The target is an L,D-TPase catalytic domain-containing protein from Acetobacter.

Target sequence: MMIHIKPRSCSRSDAQLHCEHKVMRAIIGKNGVTQDKQEGDHATPIGIFSLRQVFYRADRIQKPDTVLPVEALTIQDGWCDDPTHSAYNQKISLPHSARHEALWREDNVYDLIVVIGYNDEKIQPGRGSAIFMHLQRENKAPTEGCVALTEEDLQAVLASGATAIHIHASDD

Starting minibinder sequence: SEAAVAELYKQMQKIALEALKFEPSLPDYQQDMQELSRLGKVVPNSDRFAEKQKSLNKMKALLAKMKADKAELDKANQ

Structure prediction before any mutation:
């Protein structure tokens, strides 16, 4: 089952998520969507991608109901964003010498993560890393390229049997 | 008809899901996936059925091309 992200014309970082007959608010990158993503461009990649795996804070939220692989996060989980390292755009164990982000955060934005299959098979250095679906910030700030939903909406999307995502170009 | 439009979008989704099964080493893979994304874009106007049928036909042709590329790749790897 495929979900669709449709950018809204009223704001670059605002989008609709379409899941079967339901429509939900999604927040995307500060710079909207792009066909030619680069590391640090603050844009969400346009395309059709598989959803890979789910990580969650088992100490904070209910285990997701999904057909995707699910794994509880640990404090040792990181994600490499160093384009010069062989682990670029992959999960790593902390401590680690490569540049990375920690997935075990103090805030709640990574309490539920769905890995989007962008630049993850024939990985091109510098073309972007760590493209997830995750939780919205309280202030509803734009992401750096991820797709953010409320916890309730992301749990519902997973429970619907979602396995792929189509991120659309803007309508102009 | 509304049933014909619904079937058209169902076929577009099926093509996209099949295309996701190919490996990135396929010739023109990134270009082909980008074109499928463009062709498979859902628009709010159902009065454009003939235009969407053209897009579906192009998506079918592109999937067939990707399948042929896969067959050639598999043959080369024997």

Every structure and every effect on binding here is a model's presumably reasonable guess, and none has been measured.

What does the swap S37→Q do? In the binder's second helix, S37 rests against target G47 and I48 and hydrogen-bonds to target H166, with its backbone also taking part.

Prediction: The candidate badly underperforms the starting design in silico, so the start remains the incumbent. The model cannot place the variant reliably. Serine probably fits a tight space against the target's strands, where the longer glutamine has no room to make the same bonds.

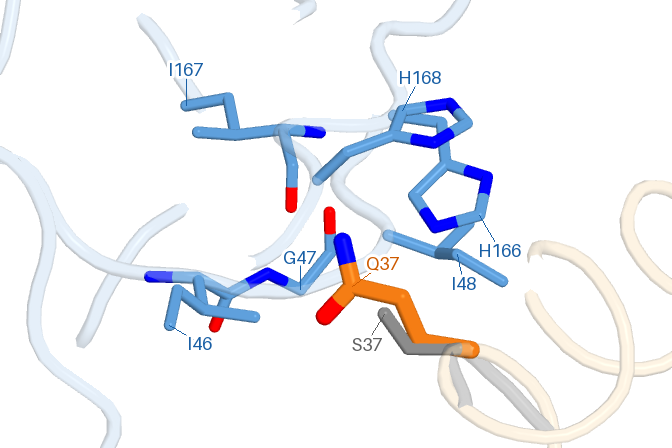
S37→Q is laid onto the earlier pose, with the old side chain gray, the new one orange and target residues, including G47, I48 and H166, blue. In every panel, a dashed line is a polar contact in that particular model; the description keeps to bonds found in a majority of the models.

How does L17→I fare, given that L17 in the binder's first helix lies against target M2?

Prediction: The calculation strongly disfavors it and gives no dependable arrangement for the complex. Isoleucine is about as large and hydrophobic as leucine, but it branches closer to the backbone. That shape may suit both the helix and the neighboring methionine less well.

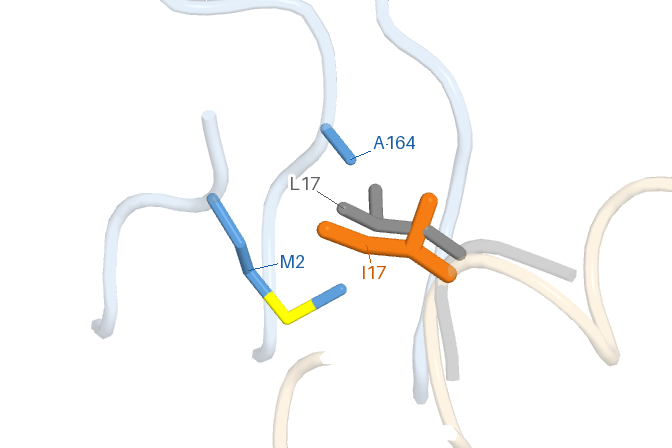
L17→I is shown beside target M2 and A164.

Binder L20, a turn farther along the first helix, touches target I48 and F49. What follows from L20→F?

Prediction: This candidate underperforms by a wide margin in silico. Its position on the target is uncertain, so no new contacts can be assigned. A broad, rigid ring may be unable to settle where leucine does, even though both are hydrophobic.

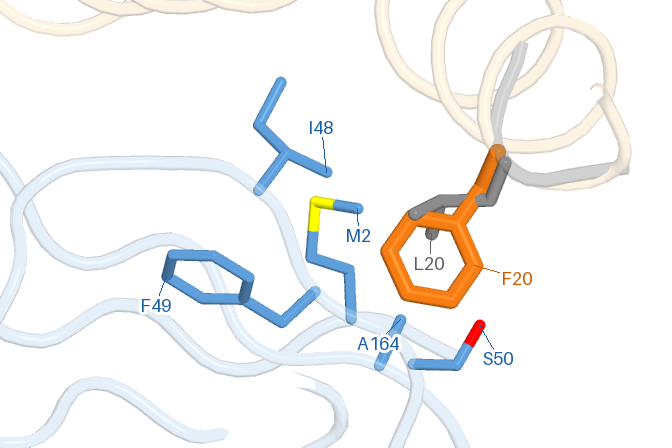
L20→F is overlaid on the earlier pose near target M2, I48 and F49.

What about S37→W, replacing the binder serine that sits on target G47 and I48 and bonds to H166?

Prediction: Tryptophan is heavily disfavored by the calculation, and no convincing complex emerges. As with glutamine, the likely trouble is size: a large side chain here would hold the second helix away from the target.

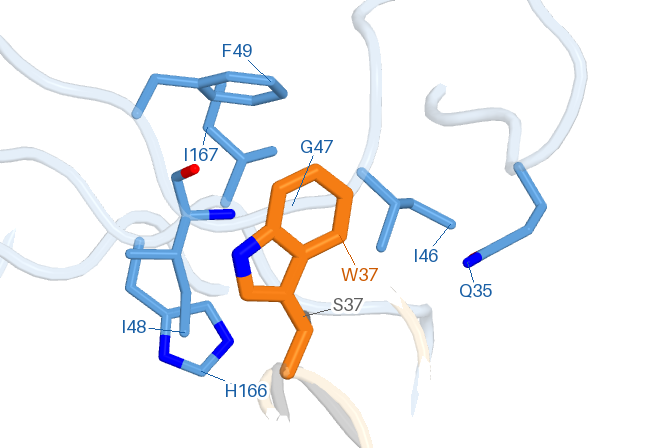
S37→W is superimposed on the earlier pose beside target G47, I48 and H166.

In the second helix, binder K41 leans on target H168, hydrogen-bonds to the backbone of A169 and S170, and forms a salt bridge with D171. How does K41→Y compare?

Prediction: It falls far below the incumbent in silico, with no trustworthy placement. Tyrosine gives up the positive charge, and its long, stiff side chain may put the hydroxyl out of reach of lysine's polar partners.

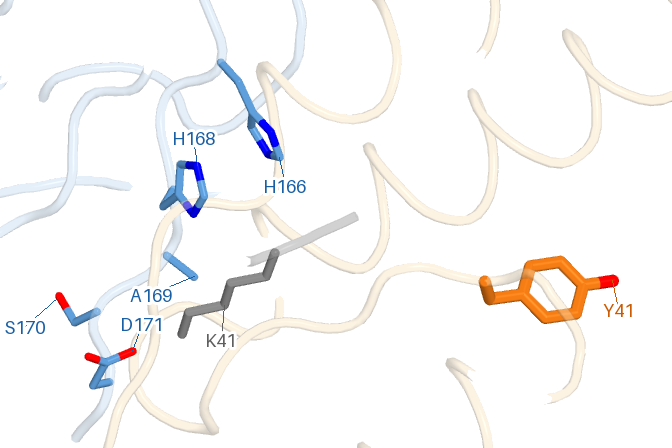
K41→Y is set onto the earlier pose with target H168, A169, S170 and D171.

What happens with Q13→H, where the binder's first helix presents a glutamine to target M2?

Prediction: The calculation disfavors the swap sharply and leaves the binding mode unresolved. Histidine may fit this spot less readily than flexible glutamine, but the old contact alone does not explain so large a drop.

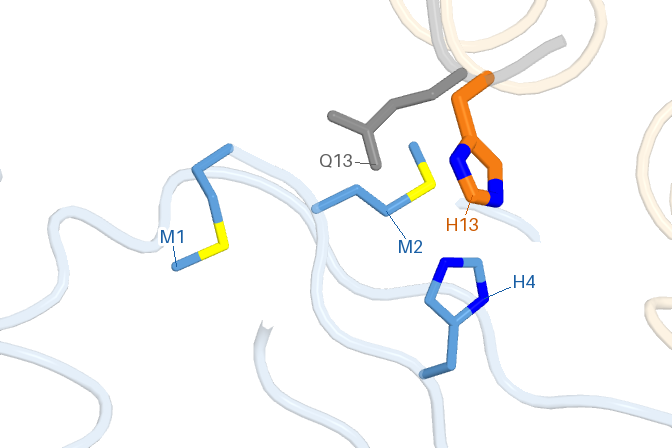
Q13→H appears next to target M1, M2 and H4.

How does the binder respond to L20→P, at the leucine that meets target I48 and F49?

Prediction: The candidate greatly underperforms in silico, and the model finds no clear seat for it. Proline lacks the backbone amide hydrogen that a helix uses and has less reach than leucine, so it plausibly disturbs both the helix and the hydrophobic contact.

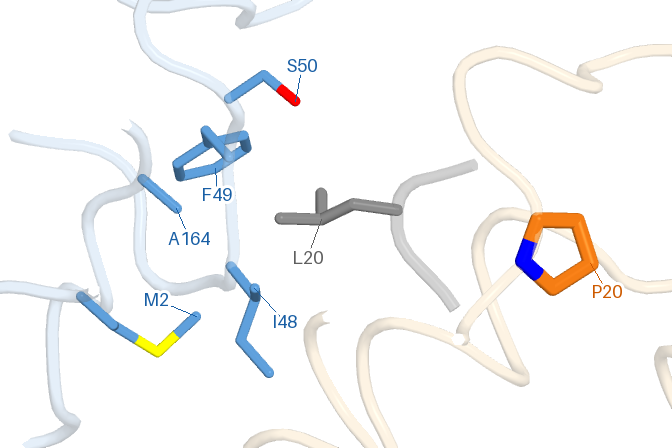
L20→P is laid over the earlier pose near target I48, F49 and S50.

What comes of K41→H? The binder's lysine touches target H168, bonds to the backbone of A169 and S170, and pairs with the charge of D171.

Prediction: Histidine outperforms lysine in silico, and K41→H is carried forward in a new incumbent. H41 still lies against target H168 and now hydrogen-bonds to both H168 and D171, while the salt bridge and backbone bonds are gone. A compact ring that can donate and accept hydrogen bonds seems to match this target loop better than lysine or the larger tyrosine.

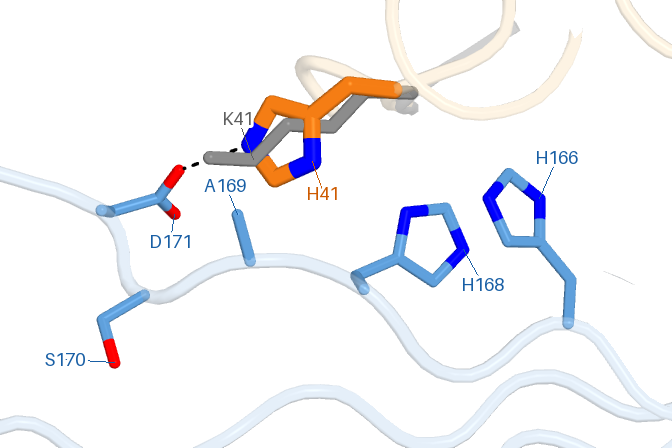
K41→H is shown with target H168, A169, S170 and D171.

With H41 in place, what is the effect of L17→F on the binder leucine that contacts target M2?

Prediction: The swap is disfavored by the calculation, and L17 stays. F17 reaches target M1, M2 and A164, but the binder shifts, separating its Q13 from target M2 and its M33 from target I48. The ring apparently gains local contact at the expense of the wider fit.

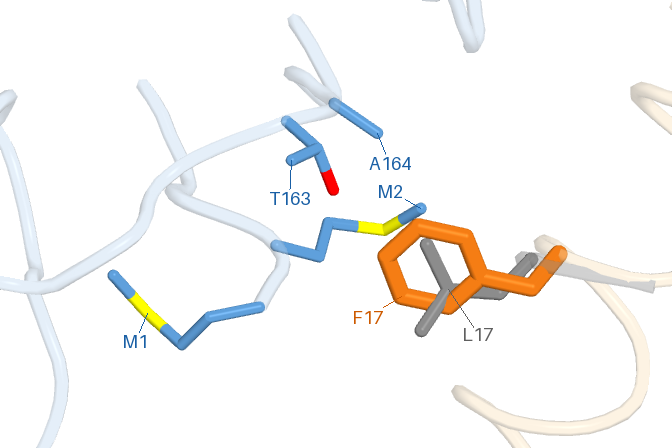
L17→F is drawn among target M1, M2, T163 and A164.

Binder P24 lies in the loop after the first helix and touches target E121. Where does P24→S rank?

Prediction: It severely underperforms the incumbent in silico, and its docking is too uncertain to interpret. Proline restricts the backbone, so serine may loosen a loop that positions the two helices, besides offering less nonpolar surface to the target.

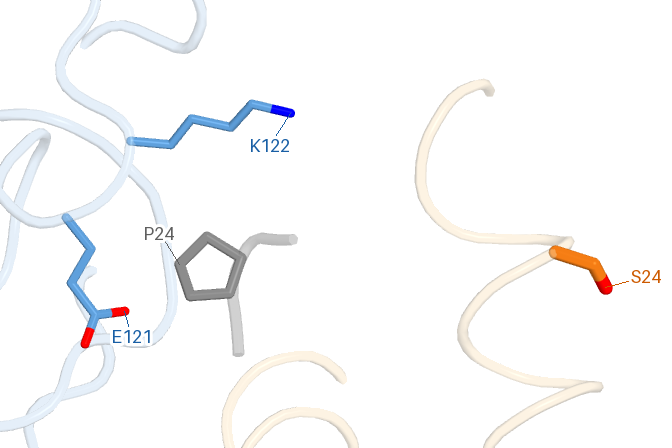
P24→S is overlaid on the earlier pose beside target E121 and K122.

What does L20→E do at the binder's contact with target I48 and F49?

Prediction: Glutamate is strongly disfavored by the calculation, which settles on no reliable complex. Pressing a charge against nonpolar side chains is probably costly. Taken with phenylalanine and proline, this suggests that the site needs leucine's shape as well as its hydrophobicity.

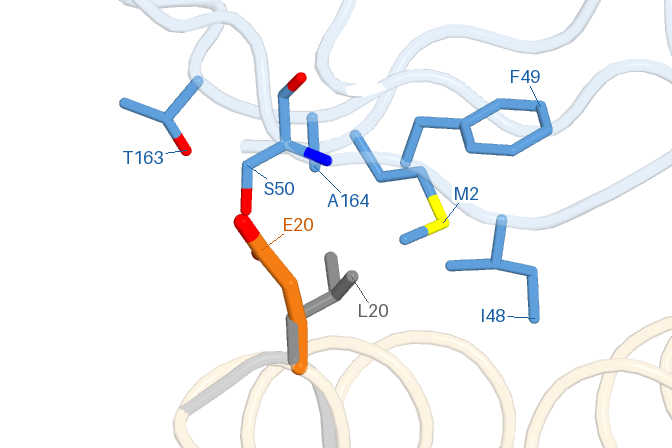
L20→E is placed on the earlier pose near target I48, F49 and S50.

Binder L36, in the second helix, only grazes target I48. How does L36→P turn out?

Prediction: The candidate underperforms dramatically in silico and cannot be positioned with any certainty. Losing such a faint contact is unlikely to be the cause. More plausibly, proline distorts the helix right beside binder S37.

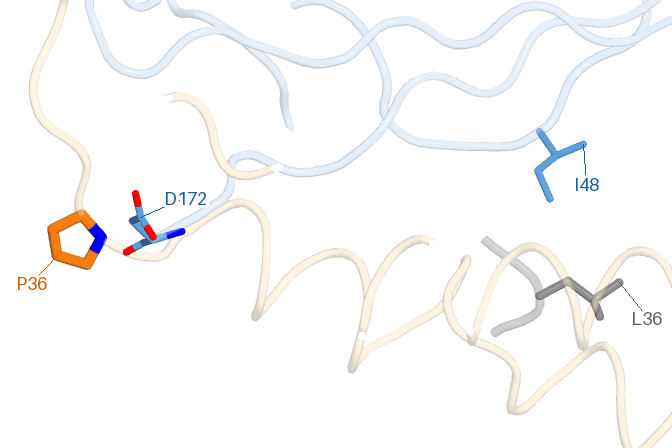
L36→P is superimposed on the earlier pose with target I48 and D172.

What is the result of H41→I, when the binder's histidine rests on target H168 and hydrogen-bonds to it and to D171?

Prediction: By a large margin, the calculation favors the incumbent. No credible binding geometry is found for the variant. Isoleucine's side chain cannot form hydrogen bonds, which supports the idea that this position needs a well-placed polar group, as lysine and histidine each supply.

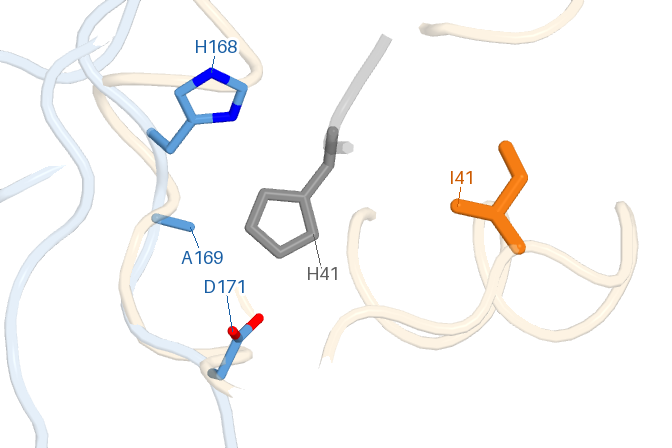
H41→I is laid onto the earlier pose near target H168, A169 and D171.

How does Q13→D fare, replacing the first-helix glutamine that lies against target M2?

Prediction: This candidate outperforms the incumbent in silico and takes its place, carrying both D13 and H41. D13 keeps the contact with target M2 and adds a hydrogen bond to target H4. Elsewhere, binder L17 gains target M1 and binder H41 gains target A169, while binder A16 loses target M2. The short carboxylate seems well placed to accept a bond from the histidine, though those other adjustments may contribute.

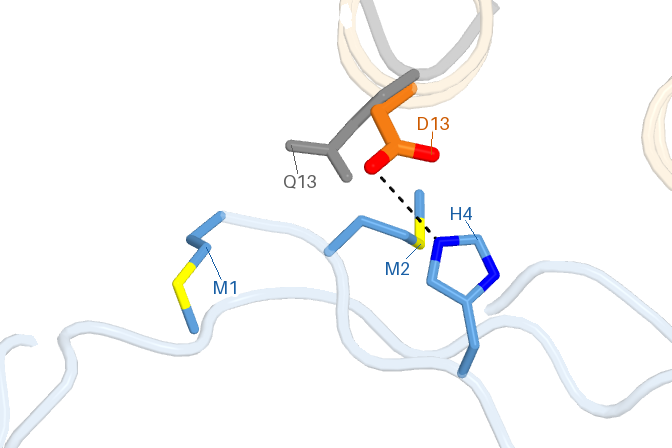
Q13→D is shown alongside target M1, M2 and H4.

Binder Q34, on the second helix, makes only glancing contact with target Q35. What does Q34→F change?

Prediction: The two designs are about level in silico, so the incumbent keeps Q34. F34 does lie more fully against target Q35. Covering this polar loop residue with a ring may simply be worth little.

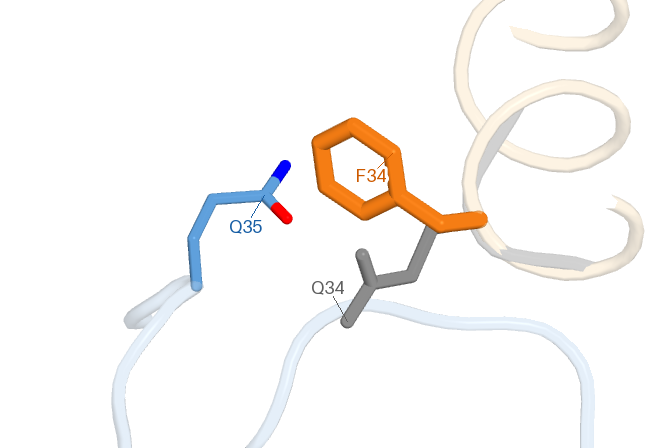
Q34→F appears with target Q35.

What happens with P44→F, at a second-helix position where the binder has no consistent contact with the target?

Prediction: The calculation favors the swap, and F44 joins D13 and H41 in the incumbent. The new ring nestles against target H4, H18 and H168. Histidines offer flat faces that suit an aromatic partner, so the gain probably comes from extending the interface over them. Removing a proline may also help the helix, and this candidate cannot separate the two effects.

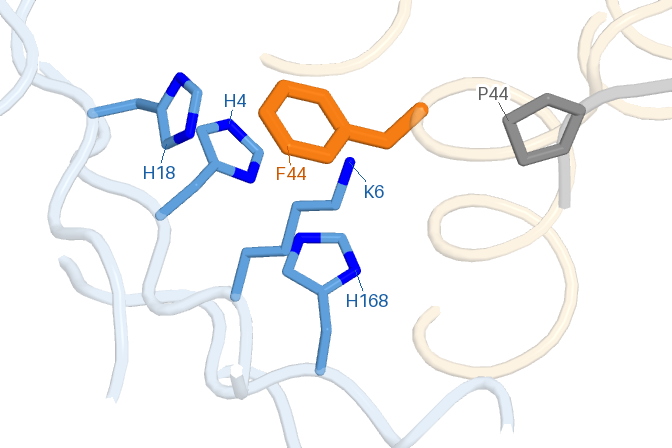
P44→F is shown with the old binder laid onto the new pose, near target H4, K6, H18 and H168.

Binder D13 touches target M2 and hydrogen-bonds to target H4. How does D13→Y compare?

Prediction: Tyrosine underperforms aspartate in silico, so D13 is retained. Y13 lies against target M1 and M2 and bonds to the backbone of M1, but the bond to H4 disappears. Binder A16 regains target M2 as binder L17 loses it. Together with the histidine result, this suggests that a ring fits here less well than a short acceptor directed at target H4.

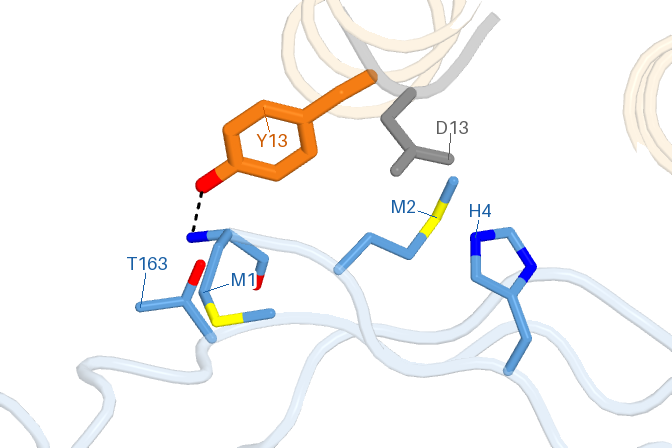
D13→Y is drawn beside target M1, M2, H4 and T163.

The best design of the series combines Q13→D, K41→H and P44→F. It far outperforms the start in silico, and its interface is predicted with confidence.

Final sequence: SEAAVAELYKQMDKIALEALKFEPSLPDYQQDMQELSRLGHVVFNSDRFAEKQKSLNKMKALLAKMKADKAELDKANQ

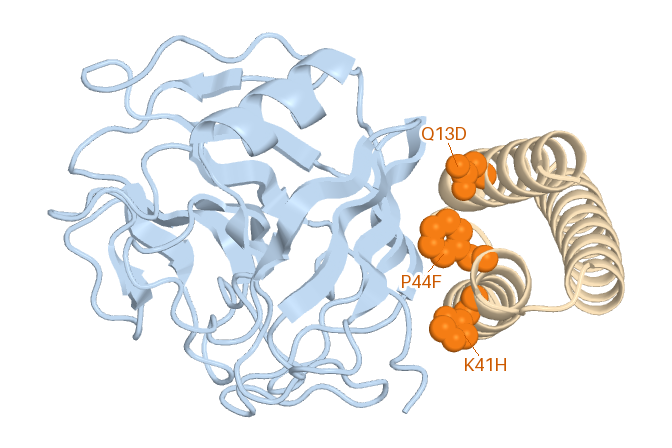
The whole final complex is shown with the target pale blue, the binder pale orange and the side chains that differ from the start as orange spheres.

The predictions favor a binder that lays two helices across the target's strands, with closely fitted hydrophobic side chains over target M2, I48 and F49. Leucine is preferred at binder positions 17 and 20 over every alternative tried, and binder A16 and M33 add to the cover on target I48. Binder position 37 does best as a small serine, close to target G47 and hydrogen-bonded to H166.

Around that center, the calculation rewards partners for the target's histidines: aspartate at binder position 13 for target H4, histidine at 41 for target H168 and nearby D171, and phenylalanine at 44 for target H4, H18 and H168. In the final model, binder M12 also touches target H4, binder N45 bonds to target H168, and binder E23 forms a salt bridge with target R52 while lying near the like charges of D120 and E121. No candidate tests these supporting positions.

The predictions argue against bulk at binder position 37, rings at 13, 17 or 20, isoleucine at 17, a negative charge at 20, and tyrosine or isoleucine at 41. They favor keeping proline in the loop at 24 and out of the helices at 20 and 36. Added contact alone, as at 17 or 34, is not enough to improve predicted binding: the favored swaps suit the chemistry of their target neighbors while largely preserving the rest of the fit.